# An antibody Fv against nucleoid-associated protein U27_04817

The binder covers a surface where a glycine-rich loop lies beside helices bearing methionines and acidic side chains. The target is nucleoid-associated protein U27_04817 from Candidatus Moduliflexota, possibly one domain of it. All structures and changes in binding described here are predicted, not measured.

Target: MLKGLGGLGNLANMGNLMKQVQEVQAKLADIEEELAHQVVKGTAGGEMVTVEANGKQEILTVTIDPELLTPEELDMLQDMIVAATNQALEASRDLRVQRMSQLTGGLKIPGLI

Starting Fv: VH: QVQLQESGAELVRPGASVKLSCKASGYTFTDRSFNWVKQRPGQGLEWIGNIKTENDSMNYNQKFKDKATLTVDKSSNTAYIQLSSPTSEDSAVYYCTRIHVSSAYWGQGTTLTVSA VL: DIQLTQSPALMSASPGEKVTMTCSASSSKVPIYWYQQKPRSSPKPWIYLNKKLASGVPARFSGSGSGTSYSLTISSMEAEDAATYYCQQIFILPYTFGGGTKLELK

Modelled complex:
Amino acid sequence: MLKGLGGLGNLANMGNLMKQVQEVQAKLADIEEELAHQVVKGTAGGEMVTVEANGKQEILTVTIDPELLTPEELDMLQDMIVAATNQALEASRDLRVQRMSQLTGGLKIPGLI
Amino acid sequence: QVQLQESGAELVRPGASVKLSCKASGYTFTDRSFNWVKQRPGQGLEWIGNIKTENDSMNYNQKFKDKATLTVDKSSNTAYIQLSSPTSEDSAVYYCTRIHVSSAYWGQGTTLTVSA
Amino acid sequence: DIQLTQSPALMSASPGEKVTMTCSASSSKVPIYWYQQKPRSSPKPWIYLNKKLASGVPARFSGSGSGTSYSLTISSMEAEDAATYYCQQIFILPYTFGGGTKLELK
Repeated sequence: MLKGLGGLGNLANMGNLMKQVQEVQAKLADIEEELAHQVVKGTAGGEMVTVEANGKQEILTVTIDPELLTPEELDMLQDMIVAATNQALEASRDLRVQRMSQLTGGLKIPGLI
Repeated sequence: QVQLQESGAELVRPGASVKLSCKASGYTFTDRSFNWVKQRPGQGLEWIGNIKTENDSMNYNQKFKDKATLTVDKSSNTAYIQLSSPTSEDSAVYYCTRIHVSSAYWGQGTTLTVSA
Repeated sequence: DIQLTQSPALMSASPGEKVTMTCSASSSKVPIYWYQQKPRSSPKPWIYLNKKLASGVPARFSGSGSGTSYSLTISSMEAEDAATYYCQQIFILPYTFGGGTKLELK
């Protein structure tokens, strides 16, 4: 909202603000590509299940200890996969929040995160 | 067959850094972590953290993050815990352990005494 | 973090009595490991994944549990069963132990 605009001082302030917004927008594509190549992990049952994800919340790998591959351990295995996956996705979200905070100098911008 | 041999008992002055060791022998999976557990006299067990031999990946209990430093020597299959600035609250038995789905292997424990 | 609360902290039993101790978890569907510890000894694996007996554990021991409540049961107390029992979870980091149940021979 640009009410009360008067003189070159107000126009220069709005131009400076628009430049800052454009710089953030121009960097978003770089950040998205950076996040796509960063890996985070979630684990459950010690090292029995490990899930890797990238910073864009995409699951990359699931690693399962072969000792869990029996019929009697199926329910436990499923629970561990859920837990490890949720941990990896939480780490992915945290990574994005941290990277976006560095871009904005610590300001939380609604809808950007 | 798997054995975890911990270093001998230690008596240290407050503030004097100390490093305890745990050597694994026999057949072991190199992709498993060494875990460290603290037990104060007459008290329960606390997990300190772990370190994976293959890639030195570490996880710490937040309570011990500024107290303990975990390292591993892959060539000797030996894990270490270094305690910084020990106080009387650090007097305890320290266990190393490796955990599998259907078993766990525990060292004999190292007693650390921090003199008052 | 998953907190484990063991009860009772201390109990005693005569030979032949049934013994039951509990471990309550702050989250559901947590696989529980049980350890037996005698004085001046390291903990020994006793029960893994809620109900499976570790190697060498007598058949009088059993584990059960679902949801947030887990138990270790001795069908008939023997003198050698006097020890402290700990529950542990290694489901998610940080790994945690219960406070222990000390079982004494009466």

Numbering is sequential along each chain. Binder residues are labelled VH or VL, and unlabelled residues belong to the target. Each variant is made from, and compared with, the incumbent, the best design so far.

## VL L49V and F91T

Introducing VL L49V and F91T lowers the binder's predicted affinity. In the incumbent, VL Leu49 in CDR-L2 rests on Met76, while VL Phe91 in CDR-L3 covers Asp79, Met80 and Ala83 and forms a backbone hydrogen bond with Gly45. The variant has no reliable pose, but smaller side chains may leave this helical face underfilled.

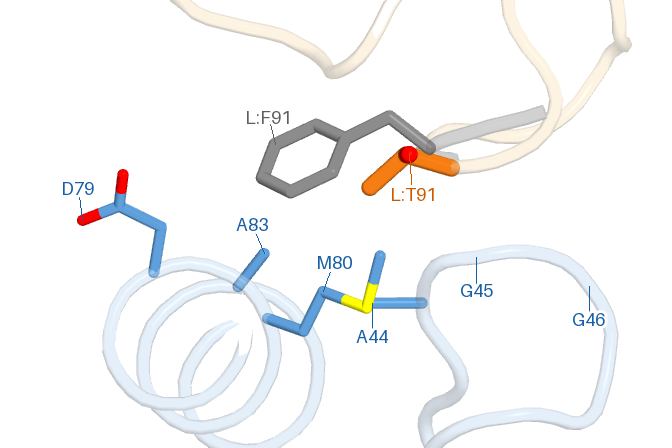
VL F91T, overlaid on the earlier pose near Gly45, Asp79, Met80 and Ala83, with the old side chain gray, the new orange and target residues blue. These views use one predicted model apiece and draw its polar contacts as dashes; only those that persist from model to model count as bonds in the text.

## VH R32N and VL Y95L

The VH R32N, VL Y95L variant is predicted to bind less strongly. VH Arg32 in CDR-H1 forms a salt bridge with Asp65, which neutral asparagine cannot reproduce, and VL Tyr95 in CDR-L3 grazes Gly46 and Glu47. With the new pose uncertain, either change could be responsible.

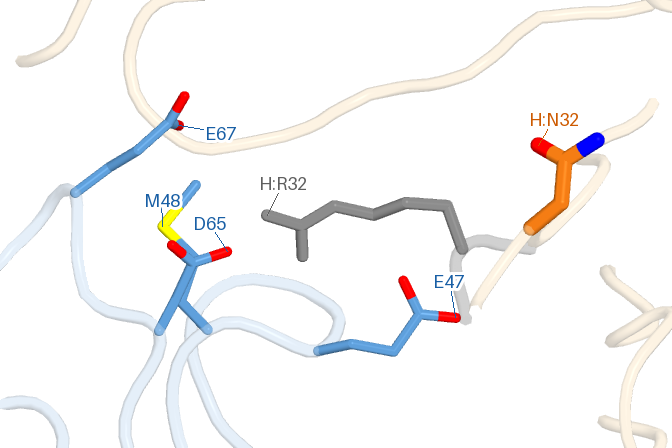
VH R32N, overlaid on the earlier pose near Glu47, Asp65 and Glu67.

## VL Y33N and F91L

The modelled interface after VL Y33N and F91L is plausibly as stable as before. VL position 33, in CDR-L1, gives up its packing on Met48. VL Leu91 loses the Gly45 bond and Asp79 contact but still covers Met80 and Ala83, suggesting that a sizeable aliphatic group can stand in for the ring.

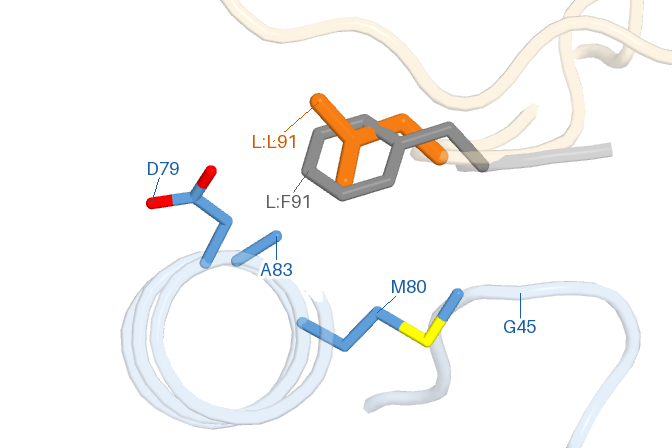
VL F91L with Gly45, Asp79, Met80 and Ala83.

## VH R32A and VL F91R

The predicted interaction suffers with VH R32A and VL F91R. Alanine cannot pair with Asp65, and arginine brings charge to the position covering Met80 and Ala83. Either could be costly, although no dependable pose is available to check.

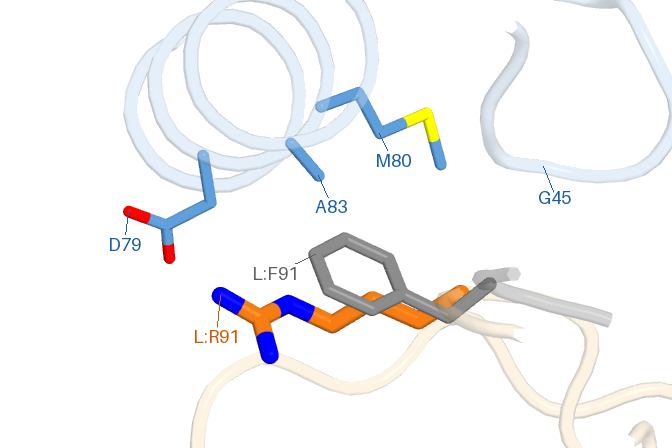
VL F91R beside Asp79, Met80 and Ala83.

## VH V101A and VL Y95K

Introducing VH V101A and VL Y95K is expected to lower affinity. VH Val101 in CDR-H3 nestles among Met48, Asp65, Glu67 and Leu68. Alanine offers less surface there, while lysine replaces an aromatic ring beside the glycine loop. The pose is too uncertain to separate these effects.

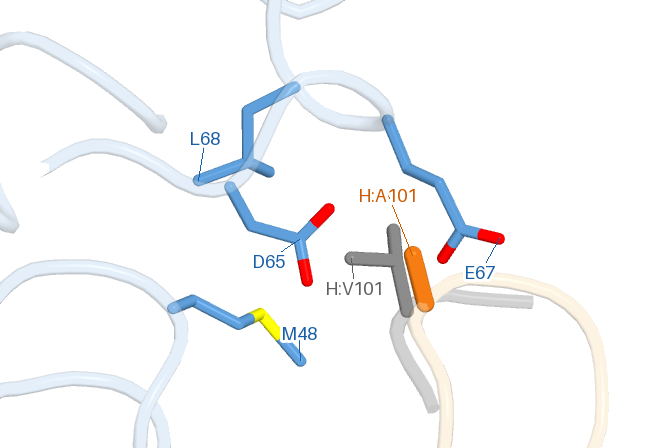
VH V101A, overlaid on the earlier pose among Met48, Asp65, Glu67 and Leu68.

## VH S33H and VL Y95R

The VH S33H, VL Y95R variant is predicted to bind less strongly. VH Ser33 in CDR-H1 hydrogen-bonds to Glu47 through backbone and side chain, and VL Tyr95 borders the same target residue. Histidine and arginine might crowd this loop, though the variant cannot be placed reliably.

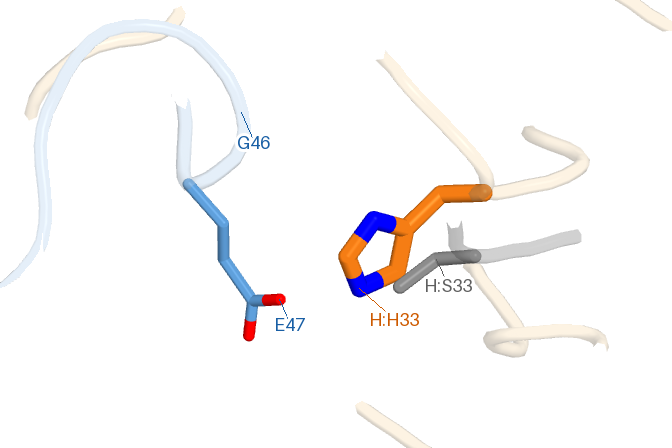
VH S33H near Gly46 and Glu47.

## VH R32T and V101A

After VH R32T and V101A, the computed interface is about as stable as before. The Asp65 salt bridge disappears, and VH Ala101 retains only Met48. Meanwhile VH Lys52 pairs with Glu47, and VL Tyr48 packs against and hydrogen-bonds to Glu67. These gains may offset the losses, so neither original side chain appears indispensable.

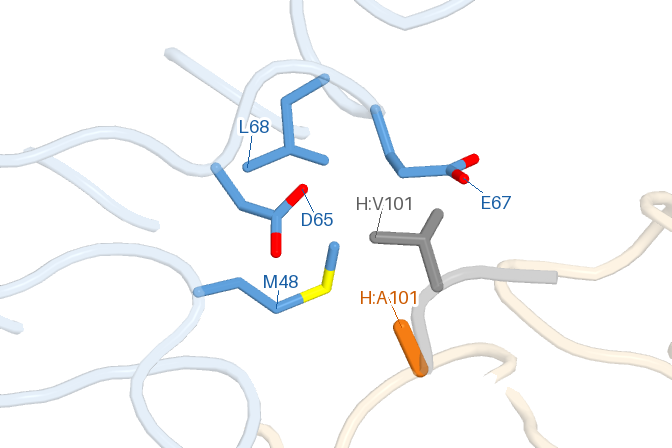
VH V101A with Met48, Asp65, Glu67 and Leu68.

## VL K29S and I90Q

The modelled interaction suffers with VL K29S and I90Q. VL Lys29 in CDR-L1 lies against Asp79, which serine may be too short to reach. VL Ile90 in CDR-L3 rests on Gly45 and bonds backbone to backbone with Gly45 and Gly46. Glutamine could disturb that close fit, but its placement is unresolved.

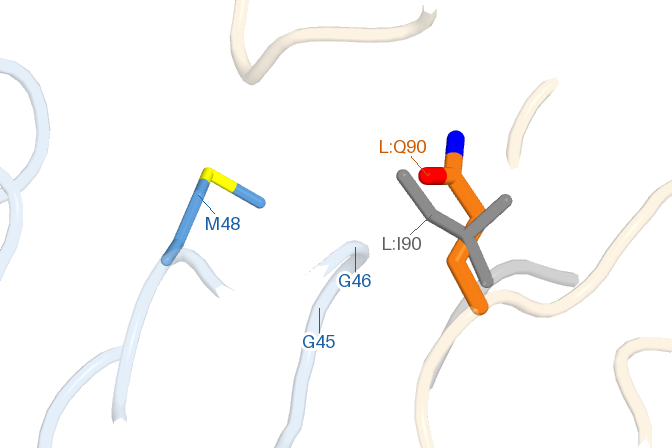
VL I90Q near Gly45, Gly46 and Met48.

## VL Y33K and I92T

Introducing VL Y33K and I92T lowers computed affinity, and no trustworthy pose emerges. VL Tyr33 covers Met48, whereas VL Ile92 in CDR-L3 only brushes Ala83. Since asparagine was tolerated at VL 33, losing the ring seems an insufficient explanation. Charge beside methionine, or the threonine, may matter.

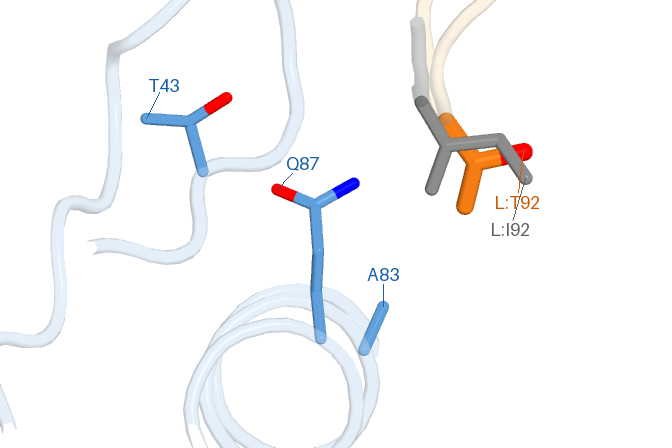
VL I92T near Thr43, Ala83 and Gln87.

## VH S33P and VL L93Q

The VH S33P, VL L93Q variant is expected to bind about as strongly. Proline, lacking both hydroxyl and backbone NH, loses the bonds to Glu47, and VL position 93 in CDR-L3 loses its faint contact with Thr43 and Gln87. VH Lys52 now forms a salt bridge with Glu47, perhaps compensating.

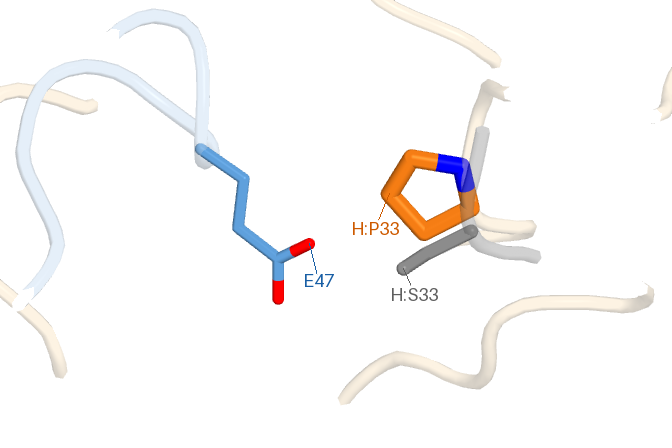
VH S33P beside Glu47.

## VH K52N and N55D

The predicted interface after VH K52N and N55D is more stable, and this variant becomes the incumbent. In CDR-H2, VH Lys52 had no persistent contact, but asparagine hydrogen-bonds to Glu47. VH Asn55 only skimmed Lys41, whereas aspartate forms a salt bridge with it. Both give a charged target group a complementary partner, and either may account for the gain.

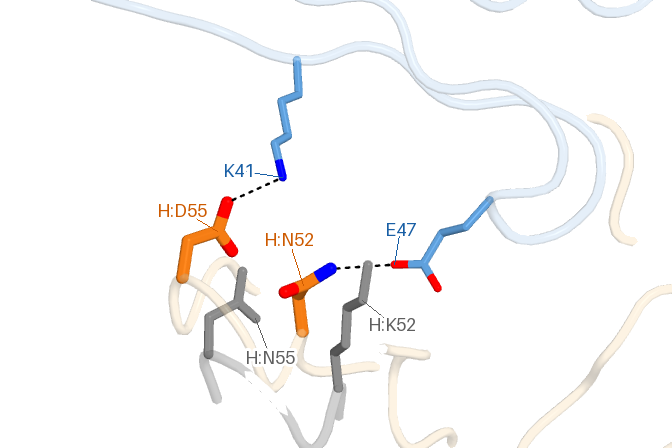
VH K52N and N55D with Lys41 and Glu47.

## VH R32N and VL F91E

The predicted interaction suffers greatly with VH R32N and VL F91E, leaving no credible pose. Glutamate would put negative charge against nonpolar Met80 and Ala83 and near acidic Asp79, plausibly a poor match. However, VH R32N also appeared in an earlier weakened variant and may share the cost.

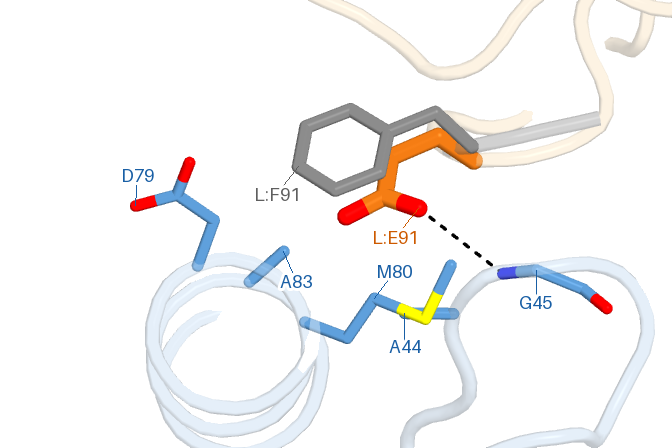
VL F91E near Asp79, Met80 and Ala83.

## VH T30I and H100V

Introducing VH T30I and H100V raises predicted affinity, and both changes are carried forward. VH position 30 in CDR-H1 makes no lasting contact before or after. In CDR-H3, VH Val100 trades histidine's hydrogen bond to Glu67 for a light touch on Met48, and VH Val101 regains its packing on Leu68. Better seating of the loop is possible, but the contacts explain little.

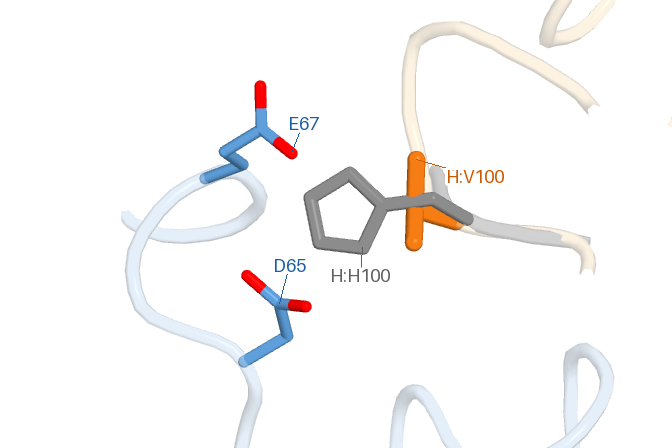
VH H100V near Asp65 and Glu67.

## VH D31N and VL P31I

The VH D31N, VL P31I variant is predicted to bind more strongly and becomes the incumbent. VH position 31 still grazes Glu47, but asparagine removes a potentially repulsive charge. VL Ile31 in CDR-L1 covers Met76 and Met80 as proline did, perhaps more snugly. VL Lys29 also regains its packing on Asp79, and VL Leu49 reaches Met48.

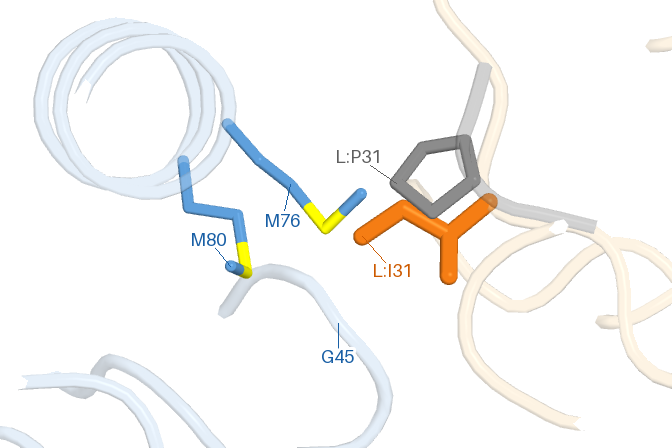
VL P31I with Gly45, Met76 and Met80.

## VL I92L and Y95L

With VL I92L and Y95L, the modelled interface is plausibly as stable as before, and the incumbent stays. VL Leu92 remains peripheral, brushing Thr43 as well as Ala83 and Gln87. VL position 95 loses its packing on Gly46, while VL Leu49 gains contact with Glu73. The tyrosine therefore seems dispensable in this setting.

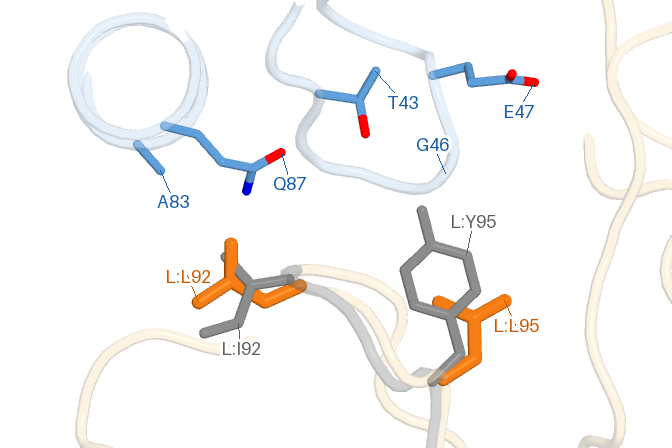
VL I92L and Y95L near Thr43, Gly46, Ala83 and Gln87.

## VH S33R and VL I90V

The computed interaction suffers greatly with VH S33R and VL I90V. Arginine replaces serine's hydrogen bonds to Glu47 with packing and a salt bridge. Valine keeps the backbone bonds to Gly45 and Gly46 but no longer packs on Gly45. VL Tyr95 gains a hydrogen bond to the Gly46 backbone, while VH Ser57 loses one to Lys41. The new bonds apparently cannot make up for a disturbed fit around the loop.

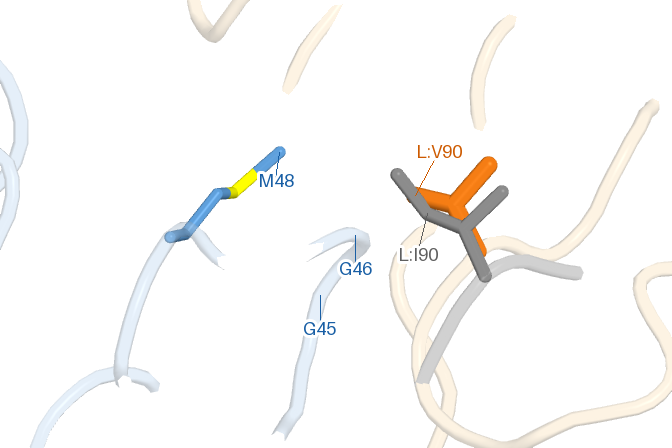
VL I90V with Gly45, Gly46 and Met48.

## VH R32L and VL L49F

Introducing VH R32L and VL L49F lowers predicted affinity. VH Arg32 by now only skims Glu47, as does leucine. VL Phe49 keeps Met48 but exchanges Met76 for Leu68, Glu73 and Met80. VL Phe91 picks up Met76 and VL Tyr95 bonds to Gly46, yet VH Ser33 loses its backbone bond to Glu47, VL Tyr33 leaves Met48, and VL Ile90 stops packing on Gly45. The larger ring may be displacing the binder.

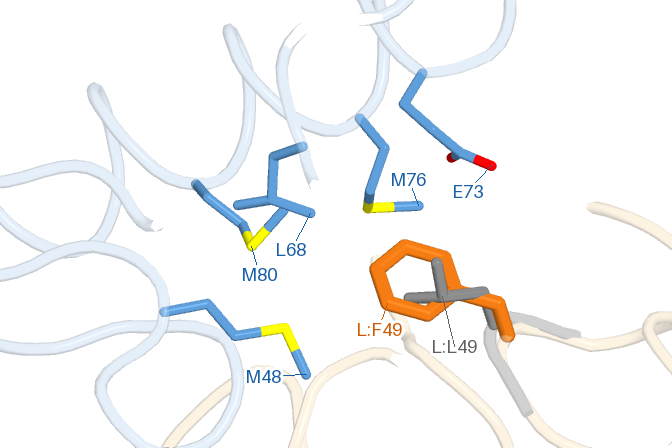
VL L49F among Met48, Leu68, Glu73, Met76 and Met80.

## What this target wants from a binder

The best design carries VH T30I, D31N, K52N, N55D and H100V with VL P31I. Its predicted binding is far better than the starting design's, and its interface is modelled with moderate confidence.

Final Fv: VH: QVQLQESGAELVRPGASVKLSCKASGYTFINRSFNWVKQRPGQGLEWIGNINTEDDSMNYNQKFKDKATLTVDKSSNTAYIQLSSPTSEDSAVYYCTRIVVSSAYWGQGTTLTVSA VL: DIQLTQSPALMSASPGEKVTMTCSASSSKVIIYWYQQKPRSSPKPWIYLNKKLASGVPARFSGSGSGTSYSLTISSMEAEDAATYYCQQIFILPYTFGGGTKLELK

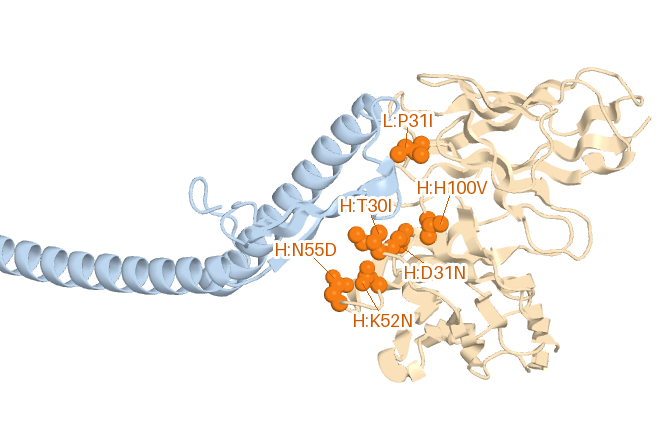
The final complex, with the target pale blue, the binder pale orange and changed side chains as orange spheres.

The predictions favor nonpolar cover for Met48, Leu68, Met76, Met80 and Ala83. This comes from valine at VH 101 and, in VL, isoleucine at 31, tyrosine at 33, leucine at 49 and phenylalanine at 91, where leucine is tolerated. VL Ile90 and Phe91 hold the glycine loop through their backbones.

Around this core, they favor compact hydrogen-bonding partners for Glu47 (VH Ser33 and Asn52), an acid and a hydroxyl for Lys41 (VH Asp55 and Ser57), and positive charges for Asp79, Glu72 and Glu73 (VL Lys29 and Lys52).

They disfavor charged or small polar residues at VL 91, bulk at VH 33, basic residues at VL 33 or 95, and the replacements tried at VL 49 and 90. Because every change came paired with another, these preferences are inferences rather than isolated effects.